# Reshaping a minibinder against a Jannaschia PRC-barrel domain protein

This site on a PRC-barrel domain protein from Jannaschia poses a mixed chemical problem. Small nonpolar side chains lie among charged residues and exposed backbone, largely in loops. A binder has to cover the greasy surface without stranding polar groups that would otherwise bond to water.

Target sequence: MRPLHILSILTLPIIPMPASAQSLPDRQDVLSSATDVASEIADAAEDRLLIADILGREMIGADGNSIGTVENFVVLPGGNLVAAVIARKDGSRIALPWKAVQAGLAVEGSDITLPMSGEEIDGSEPLRKLTDSLDL

Starting minibinder, 91 residues: NKASISFMLDFFRDAGKGIKDESVKNYIVKMINKFLSLDRSLEEIEEFFKEFKELLEELRKEGILSEELVDELIEILEEKREEAIEKKLNQ

Computed backbone of the complex, before any changes:
């Protein structure tokens, strides 16, 4: 197991000295966060996902045709996983909202089945805007 | 499993109205076939189809999928459920 949250990776960062009265994390805050995360993982039991298990997996459209393979993920500064980056056969890249990938993972399998056809993906203005926003 | 079905619900609430009925139908059939491609107990089969039907009814109630599409999908679900149960009982 190489979870992103193993205890050995919870060393406190070296924090530059702030010039303000803002609160700095200490060892107790880090240990409390690790405990909270461990509890969440236990509650999720068998539903947890590891990024390594998703990377490289083929995305299949609702029409049965390959969309591409999962190449990367987008996490916002607040820690939210918001998108997956898909490498297409023609060498281009697109982004899909994480919820679409989750829907494709709803049932166990070797590929990720999307609720949209390749045509719907290619013609989607919201998806094109998402992809453009990431300068892929 | 219950967490996995909720992923479908979350996605369809956000984007389901923008998806063609044929794509929704194809997706639902593929997810059923993926579930059934593994060896499942009778209990797992009954729970999966019960939860999946509840998902479709919720999407109808929320107006995300048309009543006609949901009727078609429920008919497909019931047919697949009957086939799966019969196959399991004849093992």
């Amino acid at each position: 197991m190489r979870p992103l949250h193993i205890l050995s990776i919870l060393t406190l960062p070296i924090i530059p000295m702030p010039a303000s009265a803002q609160s700095l994390p200490d060892r107790q805050d880090v240990l409390s966060s690790a405990t909270d995360v461990a509890s969440e993982i236990a509650d999720a039991a068998e539903d947890r996902l590891l990024i390594a298990d998703i990377l490289g997996r083929e995305m299949i459209g609702a029409d049965g045709n390959s969309i591409g393979t999962v190449e990367n993920f987008v996490v916002l500064p607040g820690g939210n996983l918001v998108a997956a980056v898909i490498a297409r056969k023609d060498g281009s890249r697109i982004a899909l909202p994480w919820k679409a990938v989750q829907a494709g993972l709803a049932v166990e399998g070797s590929d990720i089945t999307l609720p949209m056809s390749g045509e719907e993906i290619d013609g989607s203005e919201p998806l094109r805007k998402l992809t453009d926003s990431l300068d892929l | 499993n219950k967490a996995s079905i909720s992923f479908m619900l979350d996605f369809f609430r956000d984007a389901g109205k923008g998806i063609k009925d044929e794509s929704v139908k194809n997706y639902i059939v593929k997810m059923i076939n993926k579930f059934l491609s593994l060896d499942r107990s009778l209990e797992e089969i009954e729970e999966f189809f019960k939860e999946f039907k509840e998902l479709l009814e919720e999407l109808r109630k929320e107006g995300i999928l048309s009543e006609e599409l949901v009727d078609e999908l429920i008919e497909i679900l019931e047919e697949k459920r009957e086939e799966a149960i019969e196959k399991k009982l004849n093992q």

All structures and binding effects described here are computed, not measured. Each trial makes one or more swaps in the best design so far, called the reference.

## Trial 1: Lys20 to Ser, Asn26 to Thr

The binder's loop residue Lys20 rests against target Glu120 and hydrogen-bonds to it through the backbone, while Asn26, in helix 2, grazes target Ala62. The pair underperforms in silico and is dropped. No reliable bound arrangement emerges, so contacts cannot explain the loss.

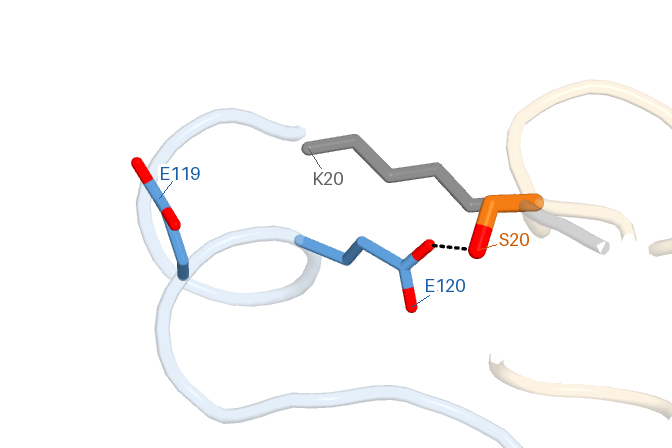
Lys20 to Ser beside target Glu119 and Glu120, with the old side chain gray, the new one orange and target residues blue. Each close-up shows one of several predicted models, with close polar atoms joined by dashes; the discussion ignores those that don't recur across predictions.

## Trial 2: Ser4 to Ala, Asp14 to Glu

Ser4, in the binder's opening loop, hydrogen-bonds to the backbone of target Ala106. Asp14, in helix 1, forms a salt bridge with target Lys99. The modelled interface deteriorates sharply, and the reference stands. The variant cannot be placed with confidence, and neither swap can be blamed separately.

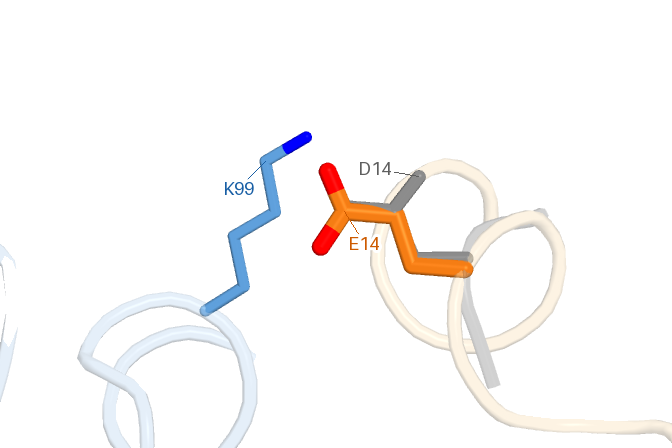
Asp14 to Glu near target Lys99, with the variant laid onto the earlier pose.

## Trial 3: Ala15 to Tyr, Lys20 to Ser, Met31 to Gln

Ala15 in helix 1 has no steady partner, Lys20 meets target Glu120, and Met31 in helix 2 lies against target Ala106 and Val107. This combination outperforms in silico and becomes the reference.

Tyr15 reaches target Pro97, Ser20 adds a hydrogen bond to target Glu120 while keeping the backbone one, and Gln31 only skims the surface. Binder Lys30 gains a salt bridge with target Asp111, though binder Ala3 and Ser4 lose their contacts. The new ring packing and polar bonds plausibly outweigh those losses, but no single swap can take credit.

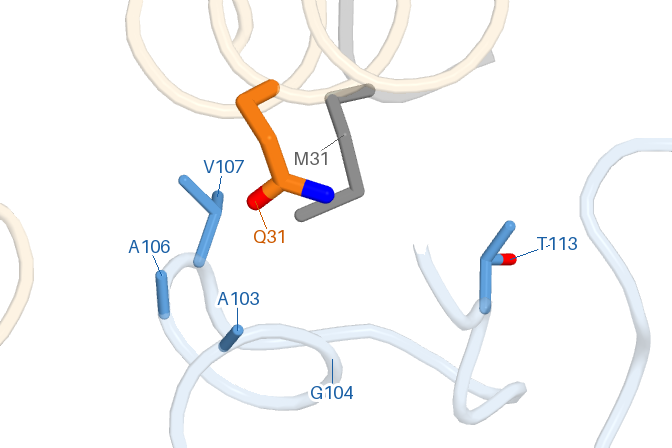
Met31 to Gln among target Ala103, Ala106, Val107 and Thr113.

## Trial 4: Gln31 to Trp

Gln31 brushes target Ala103, Ala106, Val107 and Thr113. With tryptophan, the design underperforms in silico, so glutamine stays. Trp31 covers target Ala106 and Val107, but target Lys99 loses binder Phe11 and trades its salt bridge from binder Asp14 to Asp10. The bulky ring may disturb how helix 1 sits.

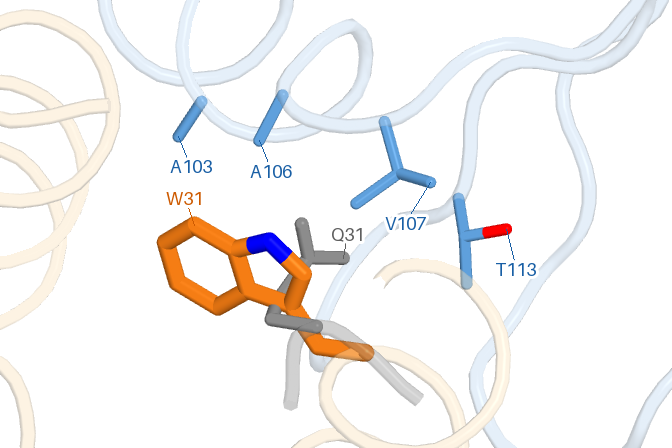
Gln31 to Trp beside target Ala103, Ala106, Val107 and Thr113.

## Trial 5: Ser23 to Ile, Tyr27 to Ile

In helix 2, Ser23 hydrogen-bonds to target Glu120, while Tyr27 bonds to the backbone of target Ala103 and lies against target Ala103, Leu114 and Pro115. The variant underperforms badly in silico and is discarded. Its placement is uncertain, perhaps because isoleucine can replace neither hydroxyl group.

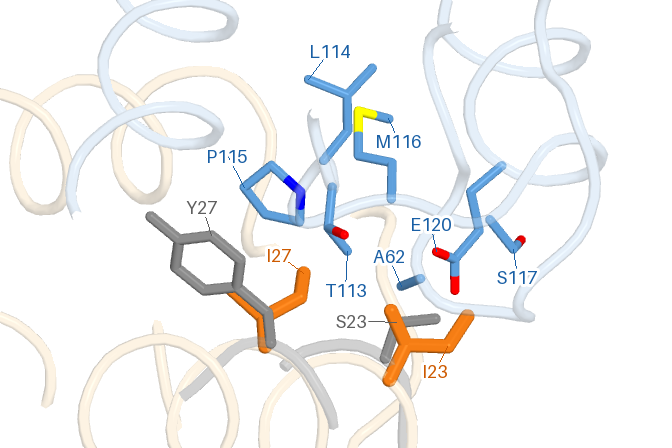
Tyr27 to Ile and Ser23 to Ile, laid onto the earlier pose, near target Leu114, Pro115 and Glu120.

## Trial 6: Ser23 to Gln

Ser23, a hydrogen-bond partner of target Glu120, now changes alone. The modelled interface deteriorates severely, and serine stays. No dependable pose is found. Glutamine can also hydrogen-bond, which suggests that this position needs a short side chain and that polarity is not enough.

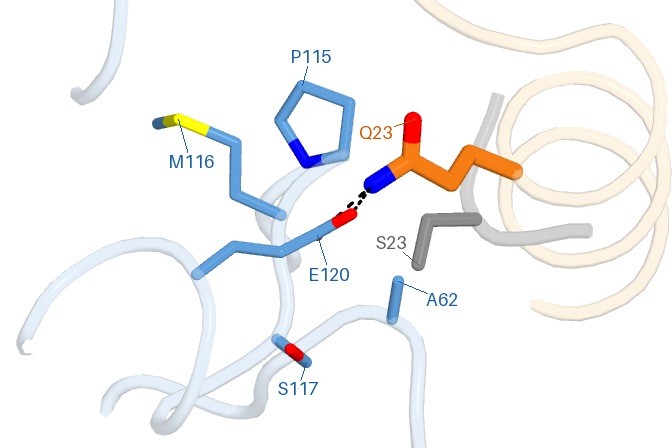
Ser23 to Gln near target Ala62, Pro115, Ser117 and Glu120.

## Trial 7: Ala3 to Pro

Ala3, in the opening loop, has no lasting target contact in the reference. Proline outperforms it in silico and is carried forward. Pro3 settles against target Val107, and binder Ser4 gains a backbone-to-backbone hydrogen bond with target Ala106. Proline restricts backbone rotation, which may hold the loop in a suitable shape.

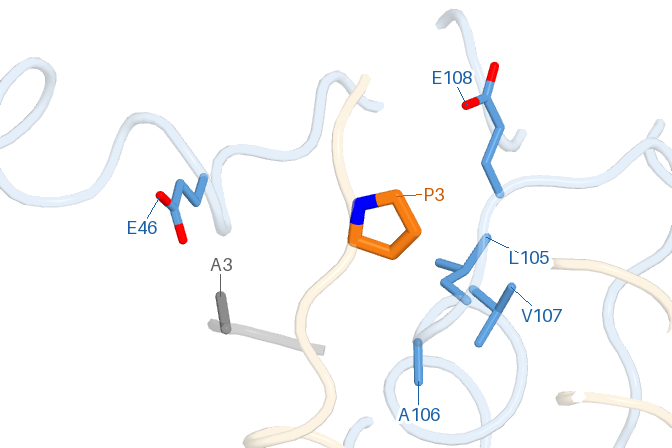
Ala3 to Pro near target Ala106, Val107 and Glu108, with the old binder laid onto the new pose.

## Trial 8: Tyr27 to Phe

Tyr27 bonds to the backbone of target Ala103 and covers that residue along with target Thr113, Leu114 and Pro115. Without its hydroxyl, the design underperforms in silico, so tyrosine remains. Phe27 keeps the packing from Thr113 to Pro115 but loses Ala103, making the missing hydrogen bond the likely cost.

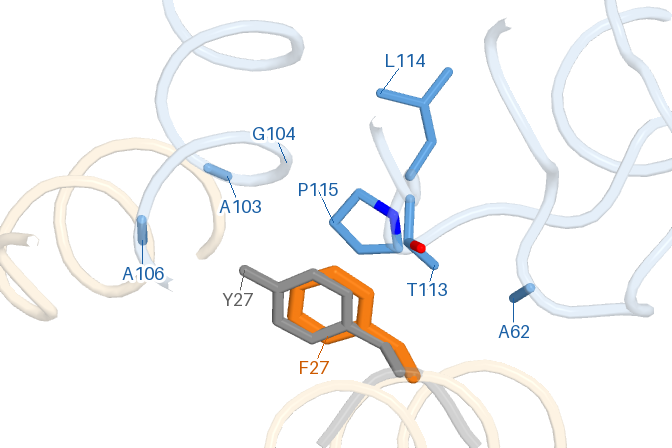
Tyr27 to Phe among target Ala103, Thr113, Leu114 and Pro115.

## Trial 9: Ser4 to Ala, Met8 to Ile

Ser4 hydrogen-bonds to target Asp47 and, backbone to backbone, to target Ala106, which Met8 in helix 1 also touches. The modelled interface improves, and both swaps join the reference.

Ile8 keeps the Ala106 contact, while Ala4 gives up the hydrogen bonds and only grazes Ala106. Binder Asn26 and Tyr27 also lose packing against target Ala62 and Ala103, respectively. These contacts do not explain the gain, although isoleucine, being less flexible than methionine, may cost less to hold in place.

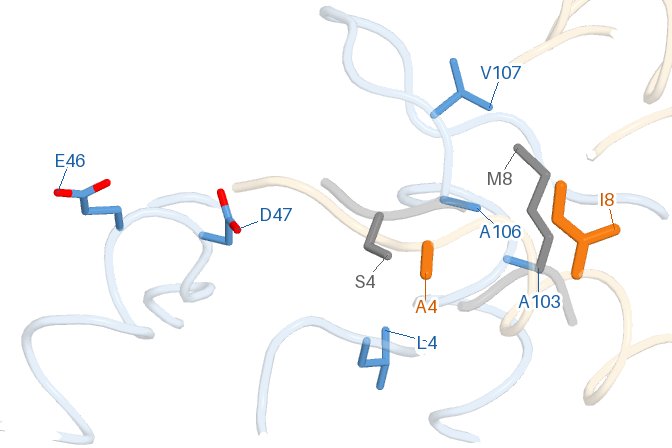
Ser4 to Ala and Met8 to Ile near target Asp47, Ala103 and Ala106.

## Trial 10: Ile19 to Val, Lys25 to Arg, Leu38 to Phe

In the binder's loops, Ile19 touches target Pro115 and Met116, and Leu38 touches target Glu108. Lys25 in helix 2 has no steady contact. Together the swaps underperform in silico, and none is kept. Val19 loses Pro115, Arg25 stays unengaged, Phe38 retains Glu108, and binder Phe11 leaves target Lys99. Thinner packing may be responsible, but the swaps cannot be separated.

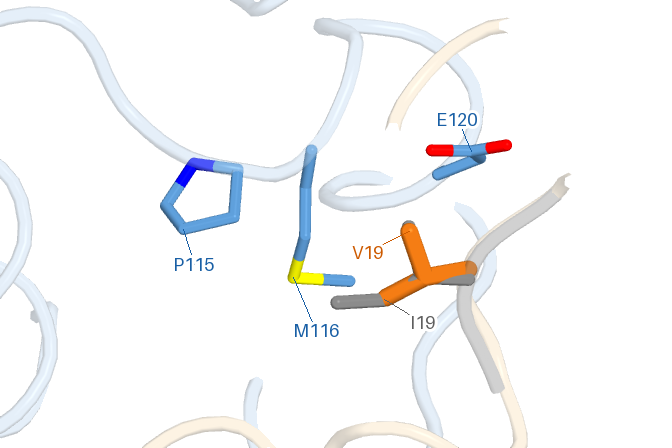
Ile19 to Val beside target Pro115, Met116 and Glu120.

## Trial 11: Asn1 to Phe, Phe7 to His, Ser23 to Ala

The terminal Asn1 skims target Glu46 and Glu108, Phe7 in helix 1 covers target Gln102 and Ala106, and Ser23 bonds to target Glu120. A large deterioration of the modelled interface leaves the reference in place.

Phe1 gains backbone bonds to target Asp47 and Arg48 and meets target Leu49, Gln102 and Leu105, while His7 keeps the old partners. However, Ala23 loses the Glu120 bond, and binder Lys30 loses its bridge to target Asp111. Those polar links may matter more than the added terminal contacts.

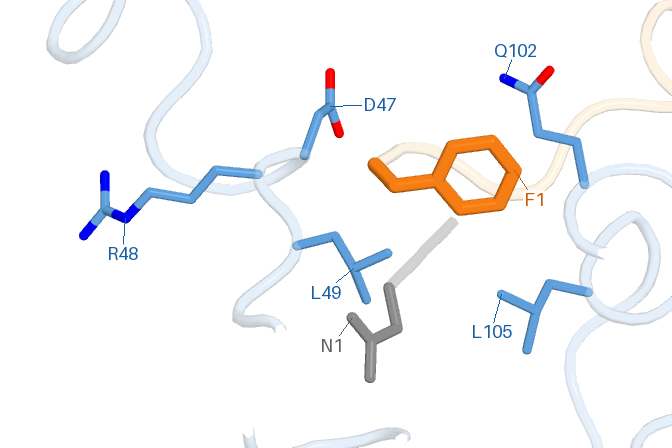
Asn1 to Phe near target Asp47, Arg48, Leu49, Gln102 and Leu105, with the old binder laid onto the new pose.

## Trial 12: Tyr27 to Ile

Tyr27 spans target Thr113, Leu114 and Pro115 and bonds to the backbone of target Ala103. Isoleucine underperforms by a wide margin in silico and is rejected. The complex has no well-defined arrangement. A short, branched side chain probably cannot supply the ring's reach or flat face.

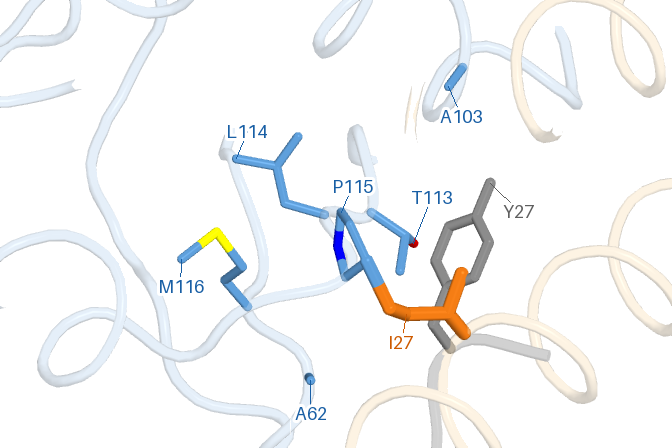
Tyr27 to Ile beside target Ala103, Thr113, Leu114 and Pro115.

## Trial 13: Phe7 to Ile

Phe7 lies against target Gln102 and Ala106. The variant performs about equally in silico, so the reference is unchanged. Ile7 touches the same residues, and binder Ala4 settles onto target Ala106. Position 7 appears not to need an aromatic ring.

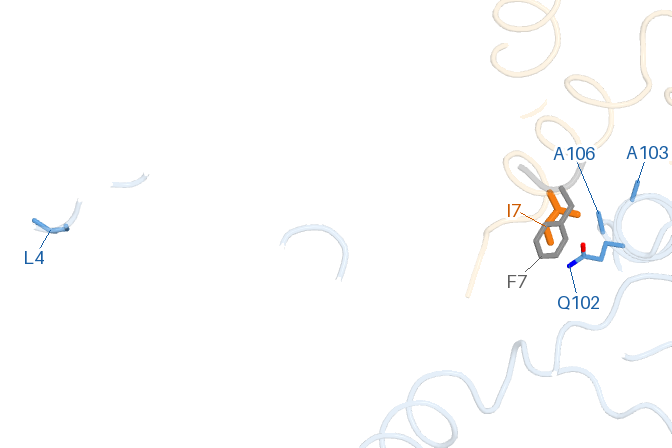
Phe7 to Ile near target Leu4, Gln102, Ala103 and Ala106.

## Trial 14: Asp14 to Glu, Ile19 to Val, Tyr27 to Phe

Asp14 pairs with target Lys99, Ile19 meets target Pro115 and Met116, and Tyr27 bonds to target Ala103 while covering target Thr113 to Pro115. The modelled interface holds roughly level, and the swaps are not adopted.

Glu14 preserves the salt bridge, Val19 makes only glancing contact, and Phe27 keeps the ring's partners while touching Ala103 without a hydrogen bond. The contacts do not clearly explain why phenylalanine is tolerated here but not in trial 8; its effect may depend on the surrounding sequence.

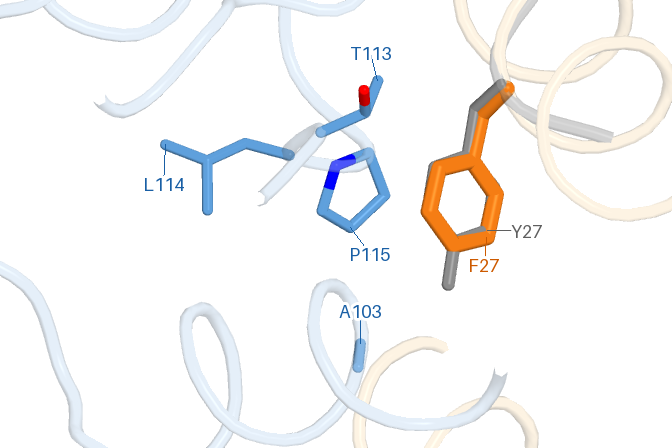
Tyr27 to Phe with target Ala103, Thr113, Leu114 and Pro115.

## Trial 15: Phe12 to Trp, Asp14 to Glu

In helix 1, Phe12 touches target Pro115 and Asp14 pairs with target Lys99. This design underperforms heavily in silico and is set aside. Trp12 adds a hydrogen bond to the Pro115 backbone, and Glu14 keeps the bridge. Yet the binder shifts: its Tyr15 reaches target Pro126 and Leu127, and its Ile19 loses Pro115. Since Glu14 is tolerated in trial 14, the larger ring is the likelier cause, though it is not tested alone.

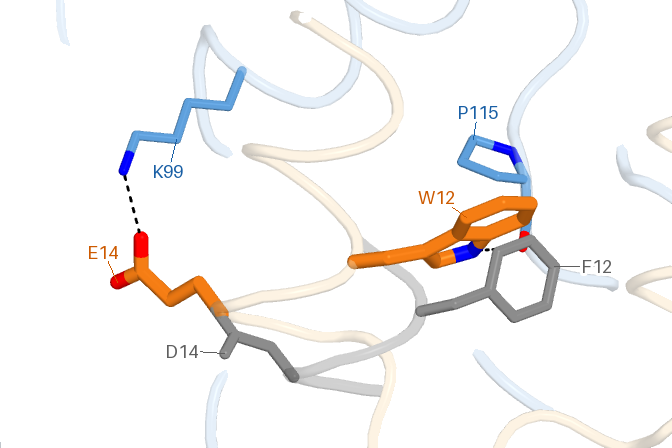
Phe12 to Trp and Asp14 to Glu beside target Lys99 and Pro115.

## Trial 16: Asn1 to Tyr, Tyr27 to Leu

Asn1 lightly contacts target Glu46 and Glu108, while Tyr27 links the backbone of target Ala103 with target Thr113 to Pro115. The modelled interface deteriorates greatly, and neither swap is retained. No trustworthy pose results. Losing the ring at position 27 is a plausible cause, as in trial 12, but Tyr1 may contribute.

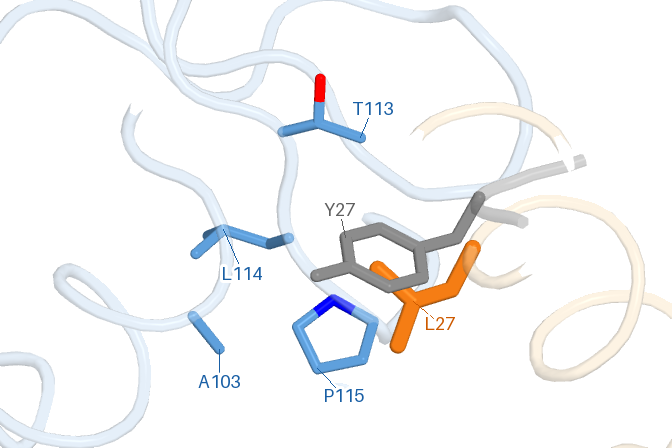
Tyr27 to Leu near target Ala103, Thr113, Leu114 and Pro115.

## The final design and what the target wants

The best design comes from trial 9 and far outperforms the start in silico. It carries Ala3 to Pro, Ser4 to Ala, Met8 to Ile, Ala15 to Tyr, Lys20 to Ser and Met31 to Gln.

Final sequence: NKPAISFILDFFRDYGKGISDESVKNYIVKQINKFLSLDRSLEEIEEFFKEFKELLEELRKEGILSEELVDELIEILEEKREEAIEKKLNQ

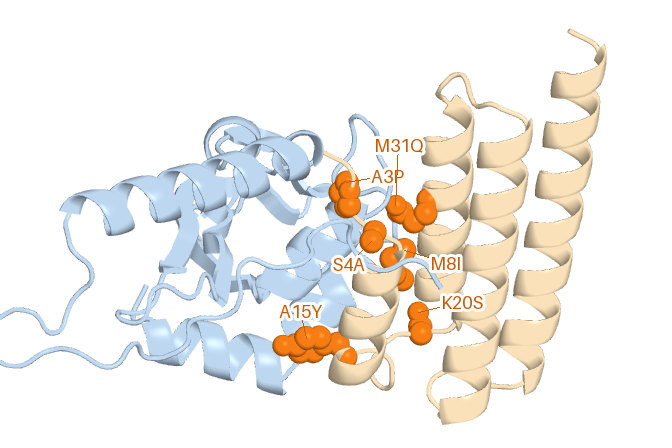
The final complex, with the target pale blue, the binder pale orange and side chains that differ from the start as orange spheres.

The predictions favor nonpolar cover around target Pro115, supplied by binder Phe11, Phe12, Ile19 and Tyr27. Position 27 appears to need an aromatic ring, preferably tyrosine, which also bonds to the backbone of target Ala103. Binder Ile8 and either phenylalanine or isoleucine at position 7 cover target Ala106, Tyr15 meets target Pro97, and proline suits position 3.

Around this patch, the predictions favor short hydroxyl side chains at binder positions 20 and 23 facing target Glu120, an acid at 14 facing target Lys99, and lysine at 30 facing target Asp111. Binder Lys34 bonds to exposed target backbone. They disfavor replacing binder Ser23, aliphatic side chains at 27, and tryptophan at 31 and probably at 12, where added contacts come with disturbance to existing ones.